The site on the aminobenzoate synthetase component from Wolinella succinogenes posed a problem of mixed chemistry. A helix and the neighbouring strands presented aliphatic and aromatic side chains, with charged groups among them and partly polar loops alongside. A binder had to cover the nonpolar surface without leaving those polar groups cut off from both water and hydrogen-bonding partners.

Target sequence: MMHWQERLNLYGKEGIPCFFLIDYAKHSPCVYPLESLPSEIRFAFGTPLVSLHQSARPLPLEWKKEAIPFEVYHSKVRALQEEIAQGNCYLANLTQPTRFLTQASLGEIYEAASAPFKLLYEGKFVCFSPEPFLEIQGERARTFPMKGTILNAPGAKESLLGNPKELAEHVMVVDLLRNDMGSWAQEVRVDSFREFSLIRTLRGEIWQTSSIVSARAPRWRERLGDILDRMTPAGSITGTPKRRCCEILEHLEEYERGCFTGVAGVFDGESLRSFVLIRYIESSPTGELFYKSGGGITIDSDPFKEYEEMLEKVYVPIF

Starting minibinder, 65 residues: LMEEYYEKIKDMTNEQVALYGTERIKQFRKDGYKLTDQDVFSVYAYFMRLHKYGPEKYRKLFGLN

Here is the predicted structure of the unmutated complex.
Amino acid sequence: MMHWQERLNLYGKEGIPCFFLIDYAKHSPCVYPLESLPSEIRFAFGTPLVSLHQSARPLPLEWKKEAIPFEVYHSKVRALQEEIAQGNCYLANLTQPTRFLTQASLGEIYEAASAPFKLLYEGKFVCFSPEPFLEIQGERARTFPMKGTILNAPGAKESLLGNPKELAEHVMVVDLLRNDMGSWAQEVRVDSFREFSLIRTLRGEIWQTSSIVSARAPRWRERLGDILDRMTPAGSITGTPKRRCCEILEHLEEYERGCFTGVAGVFDGESLRSFVLIRYIESSPTGELFYKSGGGITIDSDPFKEYEEMLEKVYVPIF
Amino acid sequence: LMEEYYEKIKDMTNEQVALYGTERIKQFRKDGYKLTDQDVFSVYAYFMRLHKYGPEKYRKLFGLN
């Protein structure tokens, strides 16, 4: 069978609309023509259109979370900071699963969630991603690194902008993606730096910051698979330098990310849209649900603050 | 020059380097420069890369234009 990268190059060259899903470790990427997409895969872009079948009532979504003990998380942060102190990496995105307790099915969570991108793989996972990855239209490629969130409160935006840790981490992620873009594209530039967007949740509103890195990509379609291979795993969810951080994380995380922090998207025959697979709930073989989340760790990170931030990401956006 | 900046920042934490970049941006604006988002990012990236690599390695990796 043709390698997933070669298949994407072929579909890009021939203008064949397709869906792709690239898992974090790239062990099991899948590529399907849109006309023959398996029925167990469903996705939607943007705020979904009003449901065509119009349910008489929204599905209620009730859940609880059971976090890993802080002591367990703390030991992993400490081990990672030892690697950073030795110079083996500078920023790494440490992630862990949180037990997600609900009567809702993955399908019910998918229907209830609102996000720029949502993806259901029946029996496996649901994702409702706020983070665009790579978009290419005409000869213009764009990526949208996201780093930094804060609960909306008086002075929250100023507090986030003035936080030197958040600033340093955002710069590191933007710089990483500029380098990734530069390996295959031309005229790389930062079009926007640390722009705010508001996310509404049942518990209130959250500000997040993102940037836009753009480049020129002449004749990119015939290289579609090569480009996606070079750009993945996403720098925003791995670290700097990417290869060494991936190796360290594989050892320290002690669980399989699977498709969490991978990439999924669509080539429509002319243009590319894709998203980083964060905000992600996976089903175990026995039906237990795990919400996977994390955050960027530097030498300056406070383990308890990072633990709290990781757990704050465990929620389902309804609006 | 680059070596002079490095001597100022080499012993800083990443947070302190970010703050140093912010102060440099404030000074540029005070001097009347209009900075684009690219310019702002470039100031931060310059100092953070310089801090990470030092002048010799910086020139090898990024110094070309």

All structures and binding outcomes described here were computed, and none was measured.

The starting binder met the target with two helices. From helix 2, Asn14, Glu15, Ala18 and Leu19 lay along the target helix between Pro164 and Met172. From helix 3, Val40, Phe41, Tyr44 and Met48 covered a patch that included the target's Leu167, Val171 and Phe193. The binder's Asp37 and Gln38 hydrogen-bonded to strand backbone, its Arg49 paired with target Asp175, and its Lys52 rested on target Tyr90.

## Mutant 1: N14P

The N14P mutant ranked better than the starting design. Asn14, at the beginning of binder helix 2, had rested against target Met172, whereas Pro14 lay against target Tyr90. The neighbouring binder residue, Thr13, gained contact with the target's Ile299 and Asp300, including a hydrogen bond to the latter. Proline is often comfortable at the start of a helix, and its rigidity may have helped seat this segment against the target's loops. N14P was carried forward.

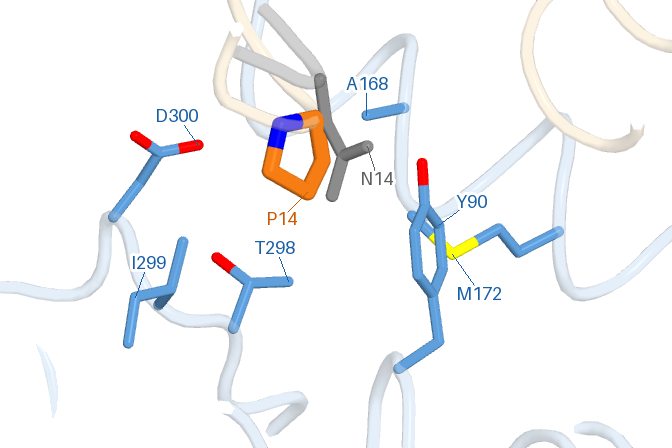
N14P is shown with the old side chain in gray, the new one in orange, and target residues including Tyr90, Met172, Ile299 and Asp300 in blue. Throughout, dashed lines are the polar contacts of just the one model drawn; the description keeps to bonds found in a majority of the models.

## Mutant 2: K52P

With K52P, the binder ranked far worse than the best design so far. Lys52 in helix 3 had leaned on target Tyr90 and hydrogen-bonded to target Thr240. The mutant could not be placed reliably on the target, so there were no new contacts to read. Proline lacks a backbone amide hydrogen, and this far along a helix it probably disrupted the structure supporting the interface.

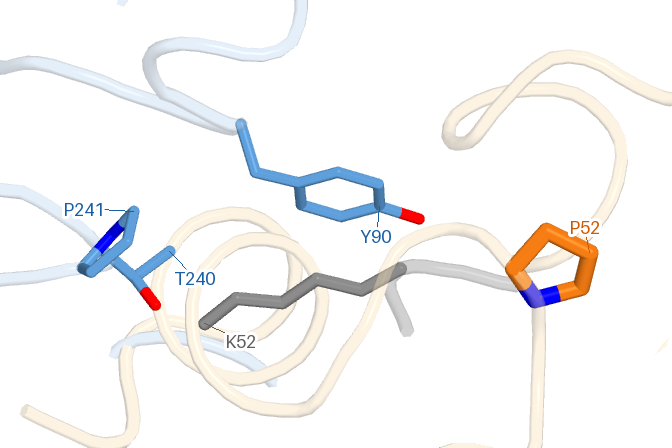
K52P is laid onto the earlier design's pose, beside target Tyr90, Thr240 and Pro241.

## Mutant 3: V40N

V40N ranked far worse and was set aside. Val40 in binder helix 3 had sat against the ring of target Phe193, and with asparagine there the binding arrangement became uncertain. A polar amide is a poor match for a nonpolar contact, and asparagine is also a weak helix former. Either property could have contributed.

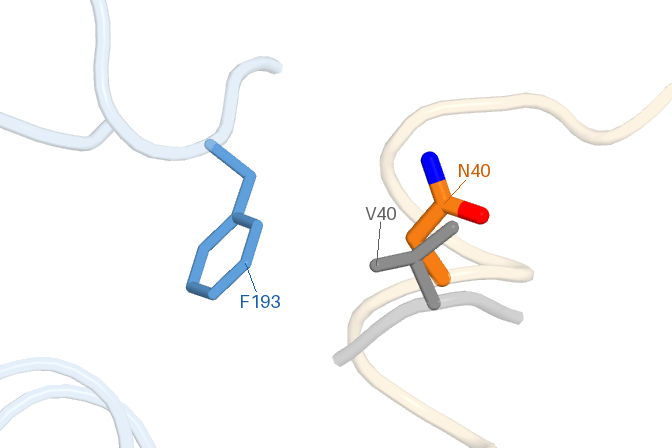
V40N is shown next to target Phe193.

## Mutant 4: T22L

The substitution T22L gave a design that ranked worse. Thr22 in binder helix 2 had only grazed target Leu167, and Leu22 made no consistent contact with the target. The larger nonpolar side chain thus added no packing across the interface, although so small a change in contacts did not explain the decline. Thr22 stayed.

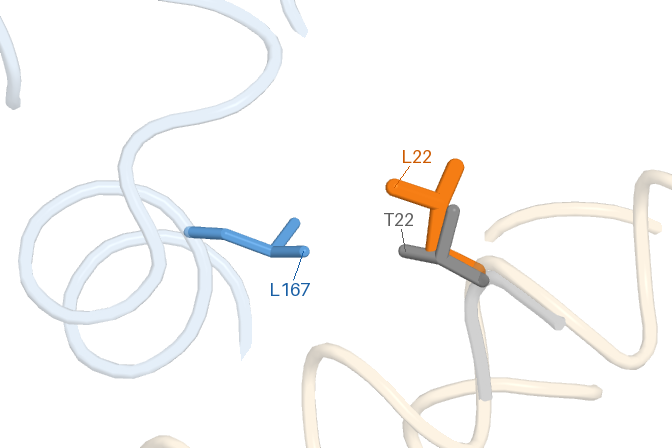
T22L is shown with target Leu167.

## Mutant 5: K52Q

K52Q ranked better, making N14P+K52Q the best design so far. Like the lysine before it, the binder's Gln52 lay against target Tyr90 and hydrogen-bonded to target Thr240, so the contacts alone did not account for the gain. One possibility was that a neutral amide cost less to withdraw from water than a charged amine. Glutamine also fits well within a helix, unlike the proline tried here earlier.

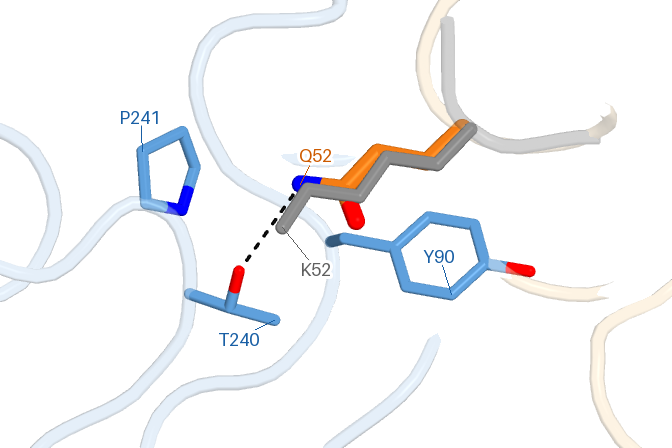
K52Q appears alongside the target's Tyr90, Thr240 and Pro241.

## Mutant 6: Q38I

Against N14P+K52Q, the mutant adding Q38I ranked worse. Gln38 in binder helix 3 had touched target Val190 and hydrogen-bonded to its backbone. Ile38 could not make that bond and only brushed the valine. Either the missing bond or the poorer packing might have been responsible.

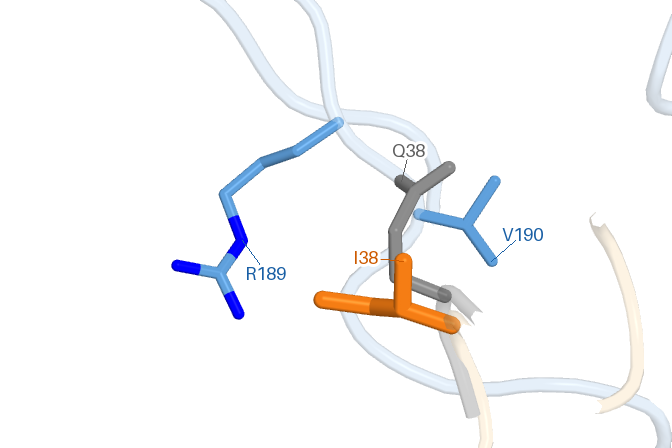
Q38I is shown near target Arg189 and Val190.

## Mutant 7: Q38L

Q38L also ranked worse than the best design so far. The binder's Leu38 did stay in contact with target Val190, and its Met48 gained contact with target Val171, but the backbone hydrogen bond was again absent. That shared loss suggested that position 38 needed a polar group to partner the strand's backbone, and that nonpolar packing was no replacement. Gln38 was retained.

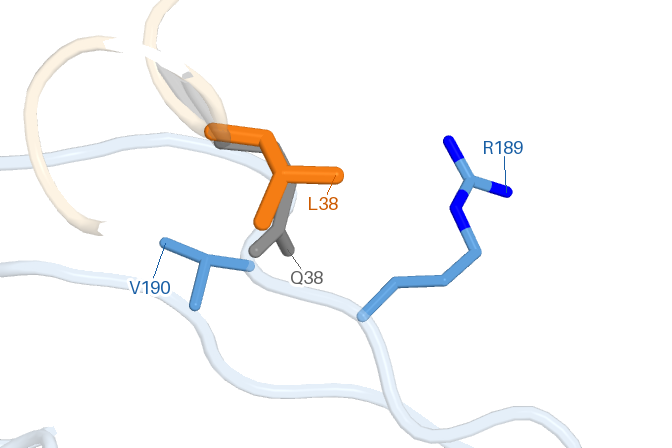
Q38L is drawn with the target's Arg189 and Val190.

## Mutant 8: Y44F

Removing a hydroxyl through Y44F made the design rank worse. Phe44 in binder helix 3 touched the same target residues as the tyrosine had: Leu167, Val171 and Phe193. The contacts therefore left the result unexplained. The hydroxyl may have suited a partly solvated position or supported the binder's own fold, and Tyr44 was kept.

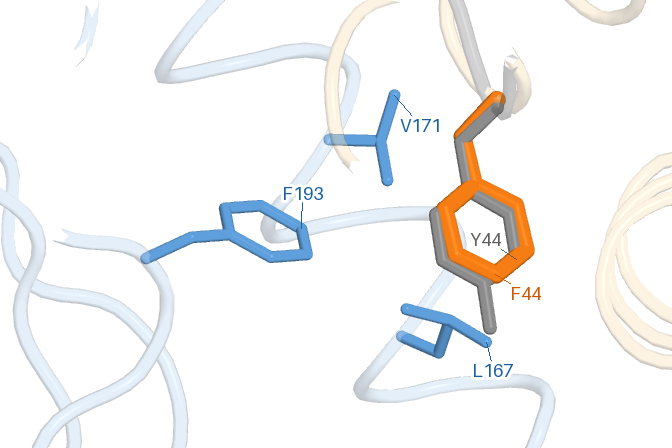
Y44F is shown among target Leu167, Val171 and Phe193.

## Mutant 9: P14L

The P14L mutant ranked about level with the best design so far. Leucine kept the proline's contact with target Tyr90 and also reached the target's Ala168, Met172 and Thr298. Elsewhere, binder Met48 exchanged target Tyr90 for Val171, and binder Gln52 lost its hydrogen bond to target Thr240. The wider packing may have been offset by those losses. Position 14 evidently accepted more than one nonpolar shape, but Pro14 remained in place.

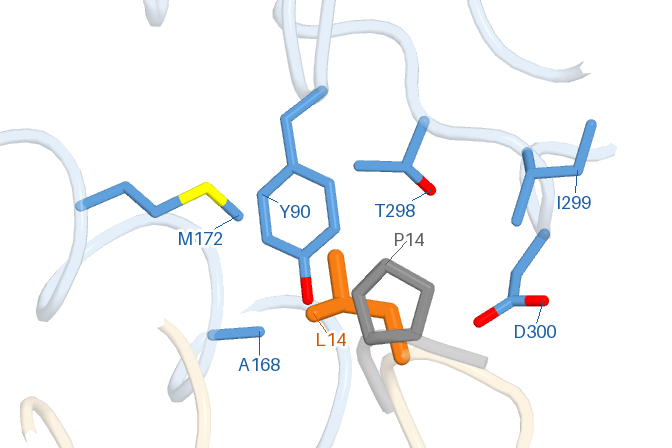
P14L appears with target residues including Tyr90, Ala168, Met172 and Thr298.

## Mutant 10: V40S

With V40S, the design ranked worse. Ser40 lost the valine's contact with target Phe193 and found no lasting partner on the target. A new contact between binder Met48 and target Val171 did not make up the difference. Together with V40N, this suggested that Phe193 was better served by a nonpolar neighbour, and Val40 stayed.

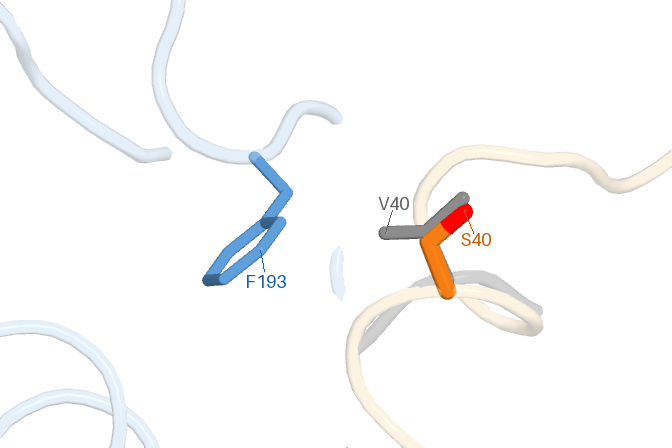
V40S is drawn beside target Phe193.

## Mutant 11: D37L

D37L ranked worse and was not kept. Asp37 in binder helix 3 had lain against the target's Ser192 and Phe193 and hydrogen-bonded to the Phe193 backbone. Leu37 touched target Val190 and Ser192 instead, without that bond. Binder Val40 also lost contact with Phe193, while binder Arg49 gained a hydrogen bond to target Asn179. The aspartate probably helped hold this part of the helix against the strand, positioning Val40 as well.

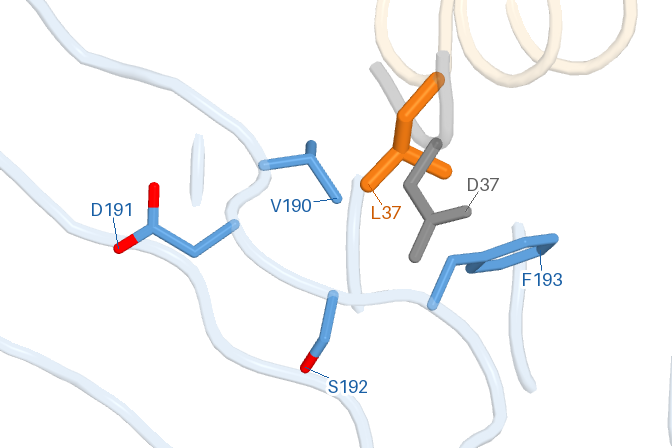
D37L is shown with target Val190, Asp191, Ser192 and Phe193.

## Mutant 12: R49T

The design carrying R49T ranked far worse. Arg49 in binder helix 3 had formed a salt bridge with target Asp175, despite lying near the positive charge of target Arg178. The threonine mutant yielded no trustworthy complex. Being short and neutral, threonine could not supply that ion pair, whose value seemed to outweigh any repulsion, though its lower helix preference may also have mattered. Arg49 was retained.

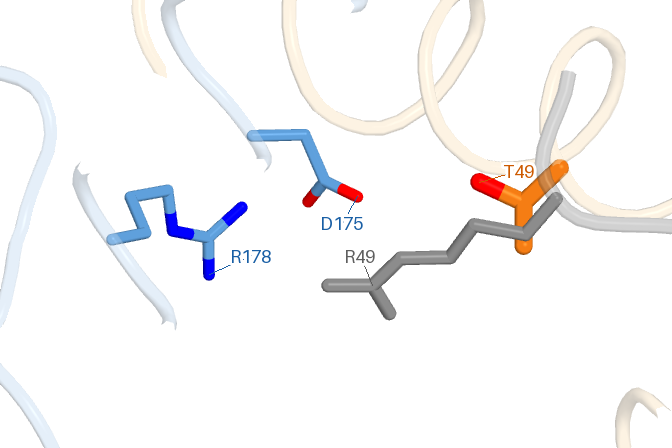
R49T appears with the target's Asp175 and Arg178.

## Mutant 13: E15S

E15S ranked better, and N14P+E15S+K52Q became the best design so far. Glu15 in binder helix 2 had touched the target's Pro164, Lys165 and Asp300. Its backbone had hydrogen-bonded to Asp300, but its carboxylate had sat close to that same acid. Ser15 kept the Pro164 contact and the backbone bond, and added a side-chain hydrogen bond to Asp300. Exchanging a repelling charge for a small donor was the likely source of the gain.

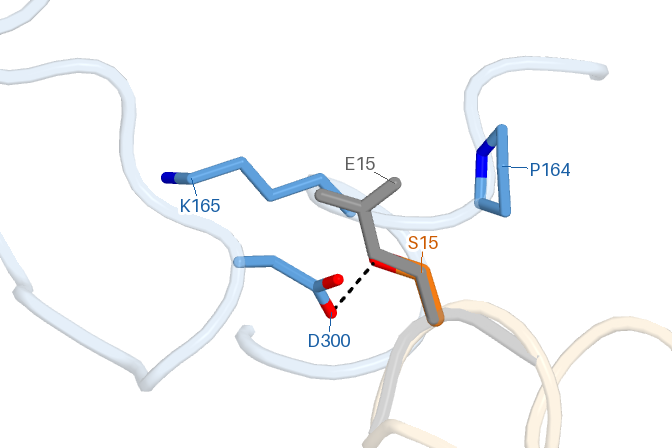
E15S is shown beside target Pro164, Lys165 and Asp300.

## Mutant 14: H51N

H51N left the ranking essentially unchanged. His51 in binder helix 3 had both touched and hydrogen-bonded to target Tyr90, and Asn51 did the same. An amide could apparently stand in for the imidazole ring here. With no clear advantage to the substitution, His51 was kept.

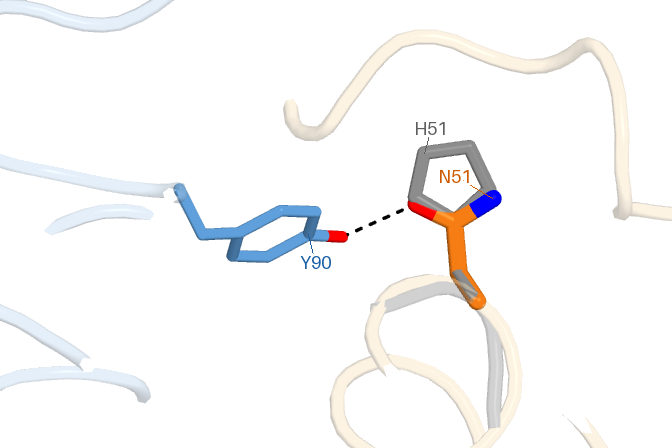
H51N is drawn next to target Tyr90.

## Mutant 15: F41M

The F41M mutant ranked about the same as the best design so far. Phe41 in binder helix 3 had nestled among the target's Val174, Asp175, Arg178, Val190 and Phe193, and Met41 reached all of these as well as Val171. Binder Gln38 also gained contact with target Arg189, and binder Arg49 a hydrogen bond to target Asn179. Nonpolar bulk seemed to matter more here than aromaticity. The extra contacts brought no clear benefit, so Phe41 stayed.

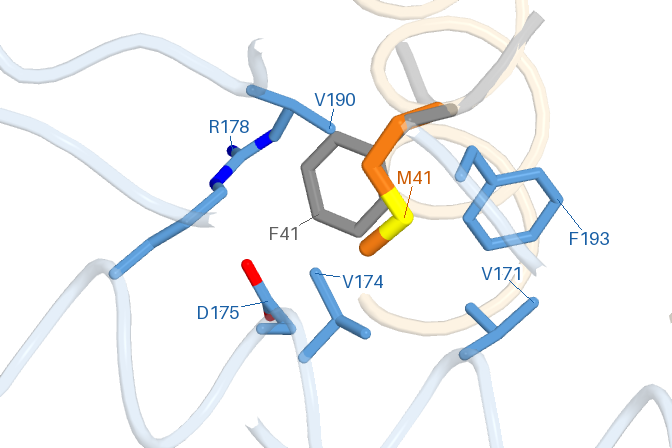
F41M is shown among target Val171, Val174, Asp175, Arg178, Val190 and Phe193.

## The final design

The best design overall was N14P+E15S+K52Q. It ranked far better than the start, and its interface was predicted with confidence.

Final sequence: LMEEYYEKIKDMTPSQVALYGTERIKQFRKDGYKLTDQDVFSVYAYFMRLHQYGPEKYRKLFGLN

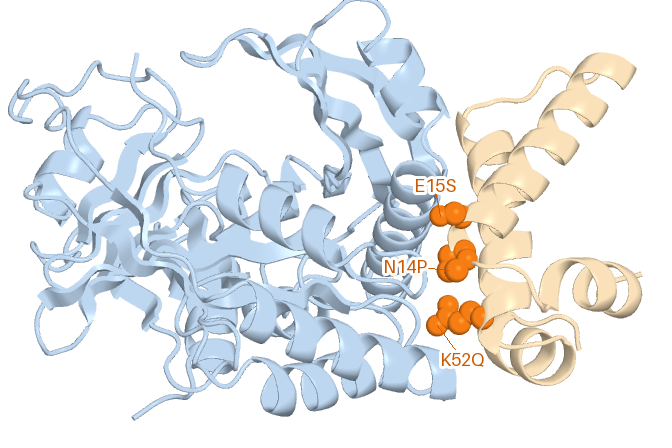
The whole final complex is shown with the target in pale blue, the binder in pale orange, and the side chains changed by N14P+E15S+K52Q as orange spheres.

## What this target wants from a binder

The predictions favored a nonpolar centre on binder helix 3, with Val40 against target Phe193, a bulky phenylalanine or methionine at 41, and tyrosine in preference to phenylalanine at 44. Around it they favored specific polar partners: binder Asp37 and Gln38 for the backbone of target Phe193 and Val190, and binder Arg49 for target Asp175.

Facing the target's loops, they favored proline or leucine at binder position 14 and a small neutral donor, serine, at 15 beside target Asp300. Histidine and asparagine served about equally at 51 against target Tyr90, and glutamine was the preferred residue tried at 52, next to target Tyr90 and Thr240.

The largest predicted penalties came from proline at binder position 52, asparagine at 40 and threonine in place of the salt-bridging Arg49. The predictions also argued against serine at 40, leucine at 22, an acid close to target Asp300, and aliphatic side chains at 37 or 38, where the target's backbone offered hydrogen bonds.